# Changing a nanobody against a bacterial DUF190 domain-containing protein

Target sequence: MAIKATFFLPQRDNDGRDLTSEINAVQEECFVAFGGWTLMGYFKGVWRMESGVRQTDVSAVYMVILEEVDLPLLEAILKRFKAKTTQEAIFLEVVQNVDIRFL

Starting nanobody, the binder (numbered sequentially, not by an antibody scheme): QVQLVESGGGLVQAGGSLRLSCAASRSDYRLFFVGWYRQAPGKQRELVADISLVGSTRYADSVKGRFTIARDNAKNTAYLQMNSLKPEDTAVYYCNAEVFGSGSEELWGQGTQVTVSS

Here is the predicted structure of the unmutated complex.
């Protein structure tokens, strides 16, 4: 059963470090695992960190289509991205029960 | 069932080297993420090193500069080269992997004893 997933990857880490190489790794991993990815756009966001500090960032928003059985692999990809950064959380939205067709 | 096949452990003197290997038991499954954890007697299991499909690596601070993780995708195998071994590296080393084939799953190896004598 196909699912649609949407996730946000910040362009810069909390200390200002550029995350382009980490994002490129997620892109390639998603291509290998799921056949592709879609960059939906860039969004400016504001978040309260656990410390209480306001964080403003620009995130790339990605969409992937995957089989439900492969959701744990997507989660592993995103957890590895998080582990290579100082991010406290990675946003992931999962929409199930979608009829996806490629004509 | 797909399993992880481990090899390469043993007894070595301090300052010596060992190479561990980990491969998927079935050719229709690929190693996606793969690495090693270790557990010494009386301690919790800890990450030693891992490597992604694209070659991105992580290392525990205690092994940086001494251990190198690598993968050979053609052989569907990962390797942990352990150099400049110390007695505190003595542990059971477990291969851990996300594998991808007709689905994905996380697997653990049965463990390989590494003993470093002083």
């Amino acid at each position: 059963m196909a699912i649609k997933a949407t996730f946000f990857l910040p362009q810069r880490d909390n200390d200002g470090r550029d995350l382009t190489s980490e994002i490129n790794a997620v892109q390639e991993e998603c291509f290998v695992a799921f056949g592709g990815w879609t960059l939906m756009g860039y969004f400016k966001g504001v978040w309260r960190m656990e410390s209480g500090v306001r964080q403003t960032d620009v995130s790339a928003v990605y969409m992937v289509i995957l089989e439900e059985v492969d959701l744990p692999l997507l989660e592993a990809i995103l957890k590895r991205f998080k582990a290579k950064t100082t991010q406290e959380a990675i946003f992931l939205e999962v929409v199930q029960n979608v009829d996806i067709r490629f004509l | 069932q797909v399993q992880l096949v481990e090899s390469g452990g043993g007894l070595v003197q301090a300052g010596g080297s060992l190479r561990l290997s980990c491969a998927a038991s079935r050719s229709d499954y690929r190693l996606f993420f793969v690495g090693w954890y270790r557990q010494a007697p009386g301690k919790q299991r800890e990450l030693v090193a891992d490597i992604s499909l694209v070659g991105s690596t992580r290392y525990a601070d205690s092994v940086k500069g001494r251990f190198t993780i690598a993968r050979d995708n053609a052989k569907n195998t990962a390797y942990l080269q352990m150099n400049s071994l110390k007695p505190e590296d003595t542990a059971v080393y477990y291969c851990n992997a996300e594998v991808f084939g007709s689905g994905s799953e996380e697997l653990w190896g049965q463990g390989t004893q590494v003993t470093v004598s002083s």

All structures and binding effects described here are computed, not measured.

## Design 1: Arg58Gly

Is the Arg58Gly version a better binder than the reference, the best design so far?

Prediction: No, it is a far poorer binder.

In the starting nanobody, Arg58 of CDR2 lies close to the target's Arg80, pairing two positive charges. Glycine removes that pairing, yet the complex can no longer be modelled with confidence. Losing the whole side chain may leave a gap or make the backbone too flexible. The starting design remains the reference.

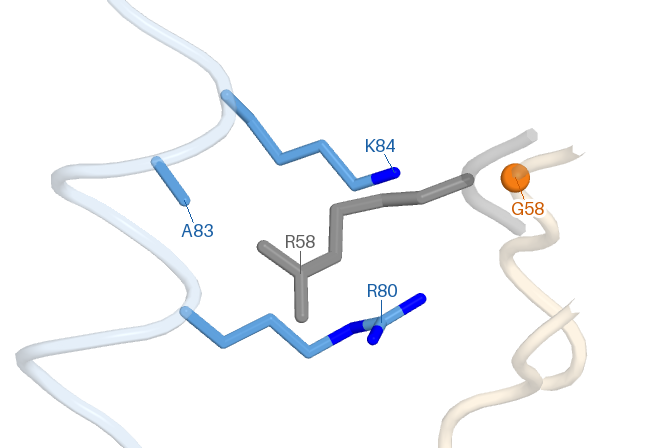
Arg58Gly near target Arg80, Ala83 and Lys84, with the old side chain in gray, the new one in orange and target residues in blue. Here and below, any dashes link polar atoms that lie close in one sampled model; only those that persist from model to model count as bonds in the text.

## Design 2: Phe32Gly

Would Phe32Gly help or hurt the interaction with the target?

Prediction: It would hurt badly.

The binder's Phe32, in CDR1, rests against Glu29, Val32, Ala33, Leu73 and Ile77 on the target's helices. With glycine, no reliable binding arrangement emerges. The ring probably anchors the binder by covering this largely hydrophobic patch, so Phe32 stays.

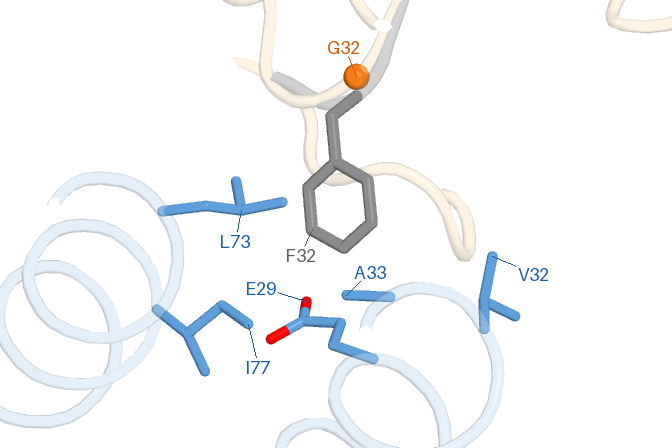
Phe32Gly overlaid on the reference pose, with target Glu29, Val32, Ala33, Leu73 and Ile77.

## Design 3: Gly103Asp

Could Gly103Asp cost the binder some of its grip?

Prediction: Yes, the grip loosens greatly.

Gly103 in CDR3 only grazes the target's Val69 and Asp70, and with aspartate the binder's placement becomes uncertain. A negative charge beside Asp70 may be repelled, or the loop may need a shape that glycine adopts most easily. The change is dropped.

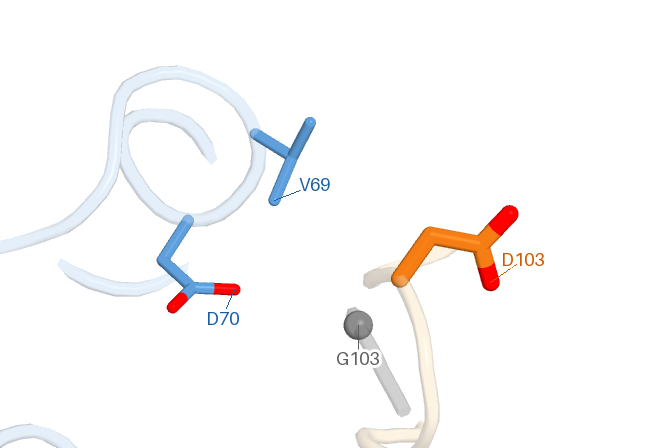
Gly103Asp beside target Val69 and Asp70.

## Design 4: Glu98Arg

Does the Glu98Arg variant bind more tightly or more loosely than the reference?

Prediction: Much more loosely.

Glu98 of CDR3 lies against the target's Ala76. Arginine is longer and oppositely charged, and it yields no trustworthy model of the complex. The contact with Ala76 does not by itself reveal whether size or charge is responsible. Glu98 is retained.

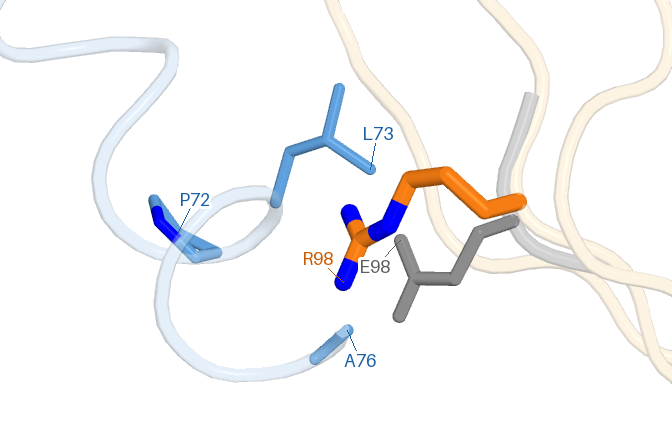
Glu98Arg overlaid on the reference pose, with target Pro72, Leu73 and Ala76.

## Design 5: Arg58Ile

Which word fits the Arg58Ile variant's binding: stronger or weaker?

Prediction: Stronger, by a wide margin.

Where the binder's arginine brings a like charge to the target's Arg80, isoleucine packs against both Arg80 and Lys84, whose long hydrocarbon stems suit a nonpolar partner. Since glycine fares badly here, the benefit seems to require a side chain that fills the space as well as the removal of the charge.

The rest of CDR2 adjusts. Ser52 trades packing on target Arg80 for a hydrogen bond to Glu29, Val54 shifts from target Ala25 to Glu29, and Ser56 gains another hydrogen bond to Arg80. This design becomes the reference.

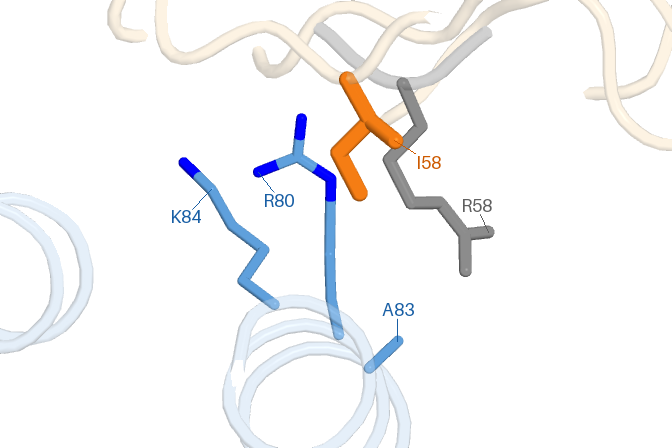
Arg58Ile with target Arg80, Ala83 and Lys84.

## Design 6: Phe100His

Is the Phe100His version a better binder than the reference?

Prediction: Yes, it is the better binder.

In the reference, Phe100 of CDR3 packs against the target's Leu73. Histidine keeps that contact, also reaches Ala33 and forms a hydrogen bond to Asp70. A flat ring with polar nitrogens appears well suited to this boundary between hydrophobic and acidic surface. His100 joins Ile58 in the new reference.

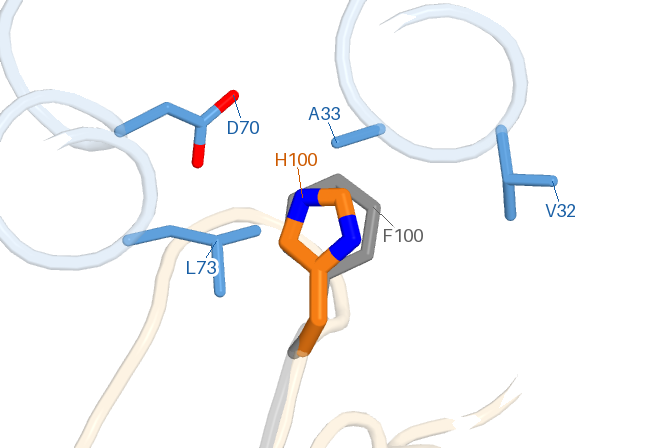
Phe100His among target Val32, Ala33, Asp70 and Leu73.

## Design 7: Ser104Trp

Would Ser104Trp help or hurt the interaction?

Prediction: It would hurt a great deal.

Ser104 in CDR3 makes only light contact with the target's Val69, Asp70, Pro72 and Leu73. Tryptophan offers far more surface for packing, but leaves the complex without a dependable model. There may be too little room for so large a ring. Serine stays.

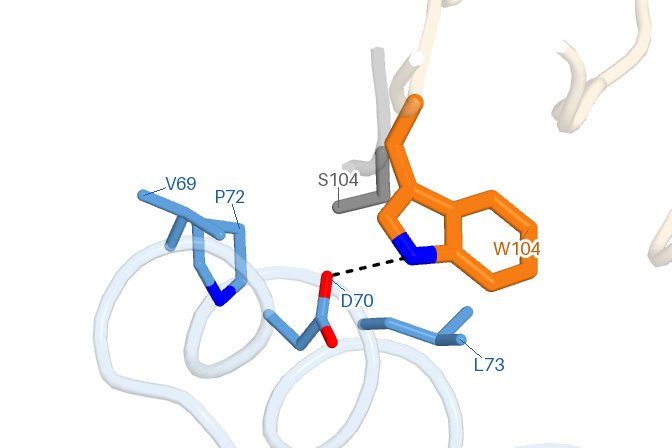
Ser104Trp next to target Val69, Asp70, Pro72 and Leu73.

## Design 8: Ser56Gly and Gly103Ile

Could Ser56Gly together with Gly103Ile cost the binder some grip?

Prediction: Yes, the grip loosens sharply.

Ser56 in CDR2 hydrogen-bonds to the target's Arg80 and Lys84, and has a further backbone hydrogen bond with Arg80. Glycine preserves only the backbone bond. In CDR3, Ile103 brushes target Val69 but no longer Asp70, while the binder's Ser104 gains a hydrogen bond to Asp70.

The missing serine hydroxyl is a plausible cause, but so is crowding at position 103, where aspartate also fares badly. Neither change is kept.

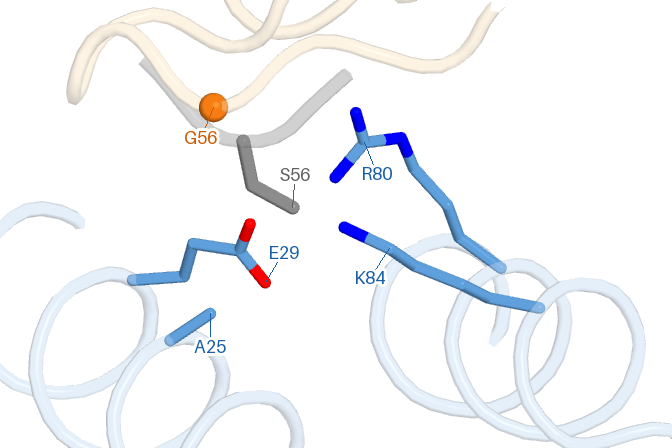
Ser56Gly with target Ala25, Glu29, Arg80 and Lys84.

## Design 9: Ser56Tyr and Ser104Asn

Does the variant with Ser56Tyr and Ser104Asn bind more tightly or more loosely than the reference?

Prediction: Far more loosely.

The binder's Tyr56 leans on target Ala25 and Lys84, giving up all of serine's hydrogen bonds to Arg80 and Lys84. Asn104 turns light contacts into hydrogen bonds with target Asp70 and the backbone of Val69. The losses in CDR2 may outweigh these new bonds, though the two effects cannot be separated. The reference stands.

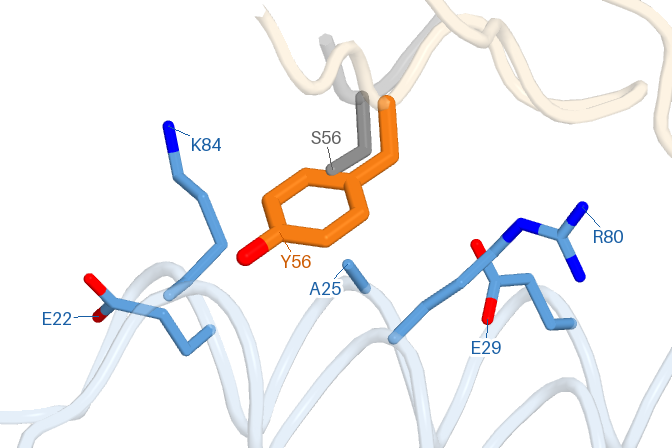
Ser56Tyr with target Glu22, Ala25, Glu29, Arg80 and Lys84.

## Design 10: Ser52Lys

Is binding stronger or weaker with Ser52Lys?

Prediction: Much weaker.

Ser52 in CDR2 hydrogen-bonds to the target's Glu29. Lysine could in principle form a salt bridge there, but no convincing bound arrangement is found. The target's Arg80 and Lys84 are also nearby, so a long, positive side chain may meet both crowding and repulsion. Ser52 remains.

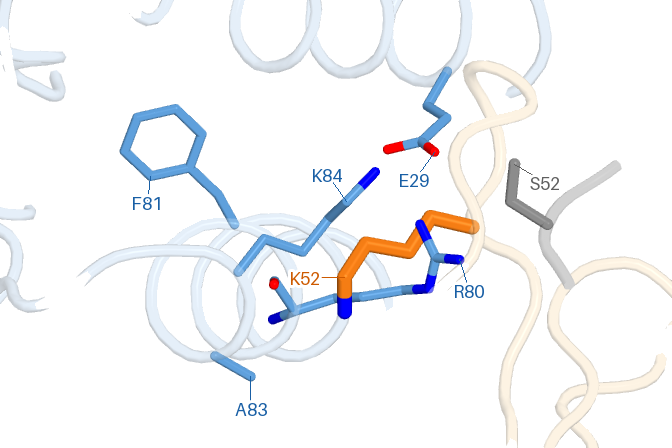
Ser52Lys overlaid on the reference pose, with target Glu29, Arg80, Phe81, Ala83 and Lys84.

## Design 11: Leu53Pro and Ser104Tyr

Do Leu53Pro and Ser104Tyr make a better binder than the reference?

Prediction: No, they make a far poorer one.

Leu53 in CDR2 packs against the target's Val32, while Ser104 skims Val69, Asp70, Pro72 and Leu73. After both changes, it is unclear how the binder would sit. Proline may distort CDR2, and tyrosine may crowd CDR3 as tryptophan seems to. Either could account for the result, and both are discarded.

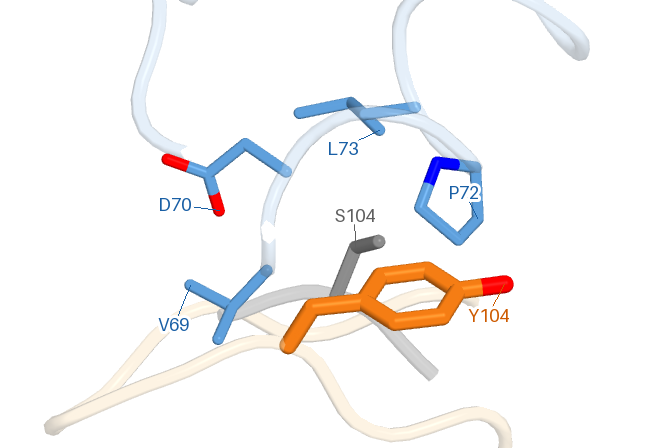
Ser104Tyr beside target Val69, Asp70, Pro72 and Leu73.

## Design 12: Ser56Asn and His100Leu

Would Ser56Asn with His100Leu help or hurt the interaction?

Prediction: The pair would hurt severely.

The binder's Asn56 keeps the backbone bond with target Arg80 and the hydrogen bond to Lys84, and packs on Ala25, but loses serine's other bond to Arg80. Leu100 gives up histidine's packing and its bond to target Asp70, merely grazing Val32 and Leu73.

The binder's Phe33 gains contact with Leu73, and Ser104 forms hydrogen bonds with Asp70. These apparently fail to make up for the losses, and the pair is set aside.

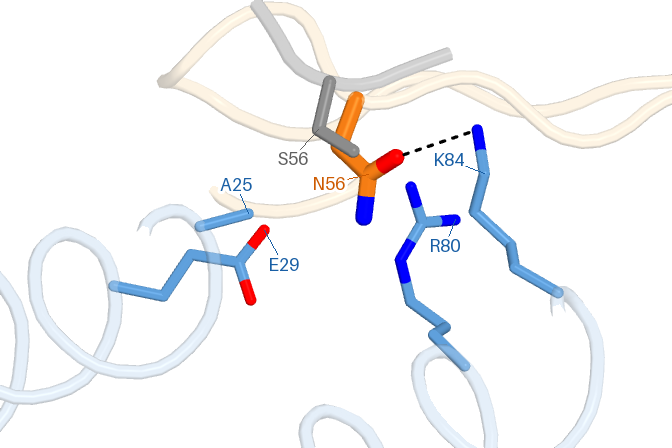
Ser56Asn with target Ala25, Glu29, Arg80 and Lys84.

## Design 13: His100Leu

Could His100Leu alone cost the binder some grip?

Prediction: Yes, the grip loosens.

Leucine cannot form histidine's hydrogen bond to target Asp70. It also loses Ala33 and retains only a faint contact with Leu73. Elsewhere on the binder, Phe33 and Ser104 settle against Leu73, and Ser52 against Glu29.

With histidine also ahead of phenylalanine, position 100 seems to reward polarity over hydrophobicity alone. The predicted loss is smaller than in Design 12, suggesting that Ser56Asn adds a cost there. His100 stays.

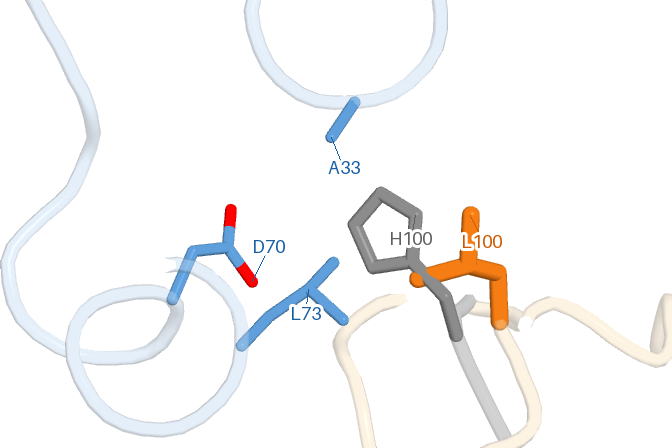
His100Leu near target Ala33, Asp70 and Leu73.

## Design 14: Leu53Ile and Thr57Ile

Does the variant with Leu53Ile and Thr57Ile bind more tightly or more loosely than the reference?

Prediction: More tightly.

Both changes lie in CDR2. Ile53 packs against the target's Val32, as leucine does. Ile57 loses threonine's backbone hydrogen bond with target Lys84 and only brushes Arg80.

These contacts do not explain the predicted gain. The isoleucines might subtly improve the loop's shape or fit, but neither can be credited individually. Both enter the new reference, alongside Ile58 and His100.

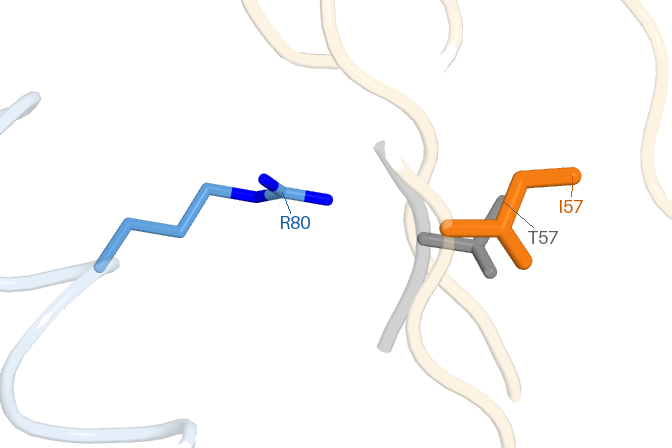
Thr57Ile near target Arg80.

## Design 15: Glu105Arg

Which word fits binding with Glu105Arg: stronger or weaker?

Prediction: Neither; it is about equal.

Position 105 in CDR3 has no lasting contact with the target as either glutamate or arginine. That probably explains why a charge reversal is tolerated here, unlike at Glu98, which touches the target. The reference keeps Glu105.

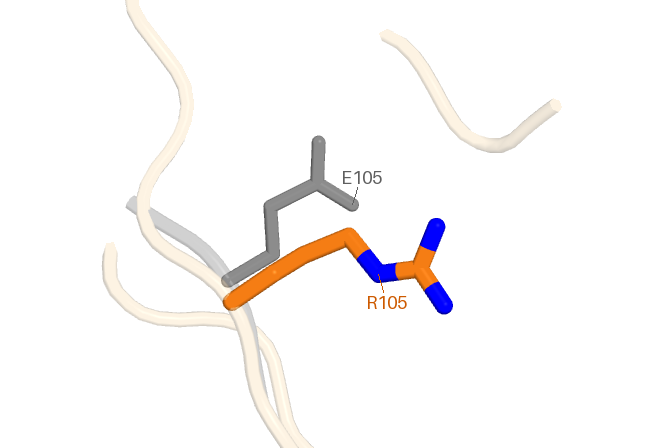
Glu105Arg, with no target residue close enough to be drawn.

## Design 16: Ser102Pro

Is the Ser102Pro version a better binder than the reference?

Prediction: No, they are on par.

Serine and proline at this CDR3 position both just graze the target's Val69. With proline, the binder's His100 loses its hydrogen bond to target Asp70, while Ser104 gains one to Asp70 and loses one to the backbone of Leu73. These shifts may roughly cancel. The change is not adopted.

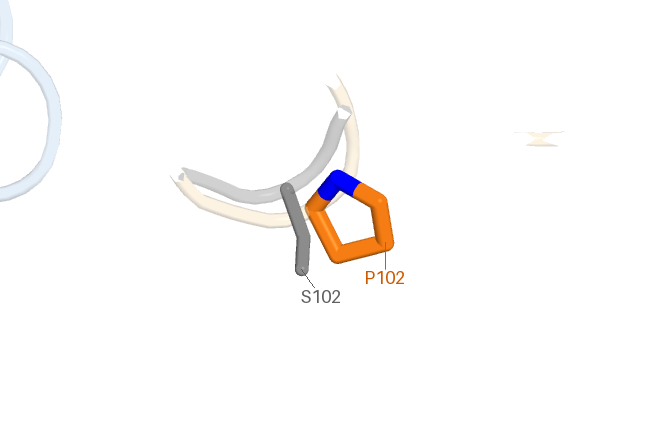
Ser102Pro, with no target residue near enough to show.

## Design 17: Ser102Pro and Glu105Arg

Would combining Ser102Pro and Glu105Arg help or hurt the interaction?

Prediction: Neither, really.

The binder's Pro102 loses serine's light touch on target Val69, and Arg105, like glutamate, makes no consistent contact. Each change is predicted to be neutral alone, and combining them reveals no extra effect. The reference is unchanged.

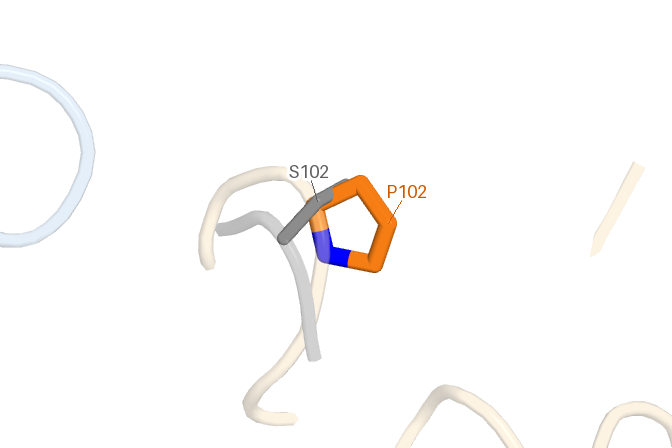
Ser102Pro in the double variant, with no target residue close enough to appear.

## Design 18: Ser102Ala

Could Ser102Ala cost the binder some grip?

Prediction: No, the grip stays about as before.

Alanine removes the hydroxyl of the binder's Ser102 and keeps the same glancing contact with target Val69. Together with the proline results, this suggests that the hydroxyl contributes little. Ser102 is left in place.

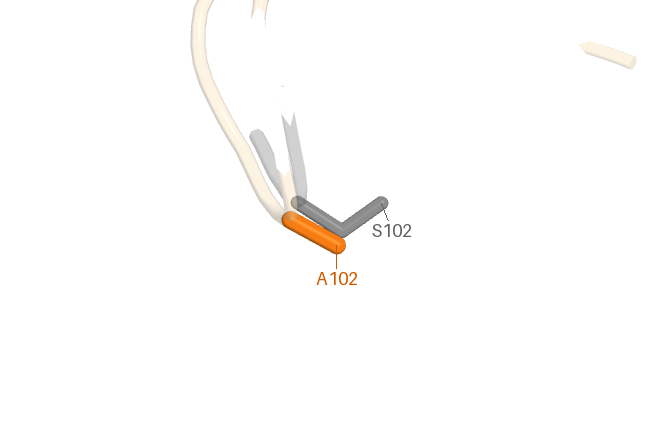
Ser102Ala, with no target residue within drawing range.

## What this target wants from a binder

Design 14 is the best overall, carrying Leu53Ile, Thr57Ile, Arg58Ile and Phe100His. It is predicted to bind far better than the starting nanobody, and its interface is modelled with confidence.

Final sequence: QVQLVESGGGLVQAGGSLRLSCAASRSDYRLFFVGWYRQAPGKQRELVADISIVGSIIYADSVKGRFTIARDNAKNTAYLQMNSLKPEDTAVYYCNAEVHGSGSEELWGQGTQVTVSS

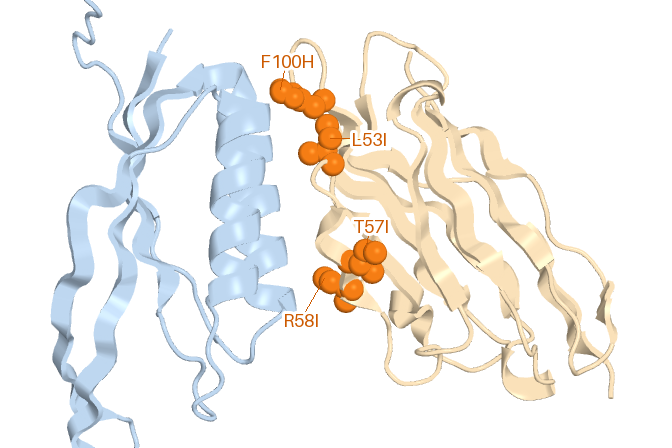
The whole final complex, with the target in pale blue, the binder in pale orange and side chains that differ from the start as orange spheres.

The predictions favor aromatic packing on the target's helices. The binder's Phe32 covers the patch around target Val32, Ala33, Leu73 and Ile77. Phe33, never changed, lies against Glu29, Ala76, Ile77 and Arg80.

Around the target's Arg80 and Lys84, they favor a nonpolar side chain with some bulk at binder position 58, together with small polar residues: Ser56 bonding to both basic groups and Ser52 to target Glu29. The evidence for Ser56 comes only from paired changes. The binder's Asp50 forms a salt bridge with Arg80 and Val54 packs on Glu28 and Glu29, though neither is tested. Isoleucines at 53 and 57 are favored as a pair.

In CDR3, the predictions favor histidine at 100, where it can both pack on target Ala33 and Leu73 and hydrogen-bond to Asp70. They also support keeping Glu98, Gly103 and a small residue at 104, while positions 102 and 105 tolerate the changes tried.

The predictions argue against glycine at binder positions 32 and 58, positive side chains at 52, 58 and 98, leucine at 100, aspartate at 103 and large rings at 104.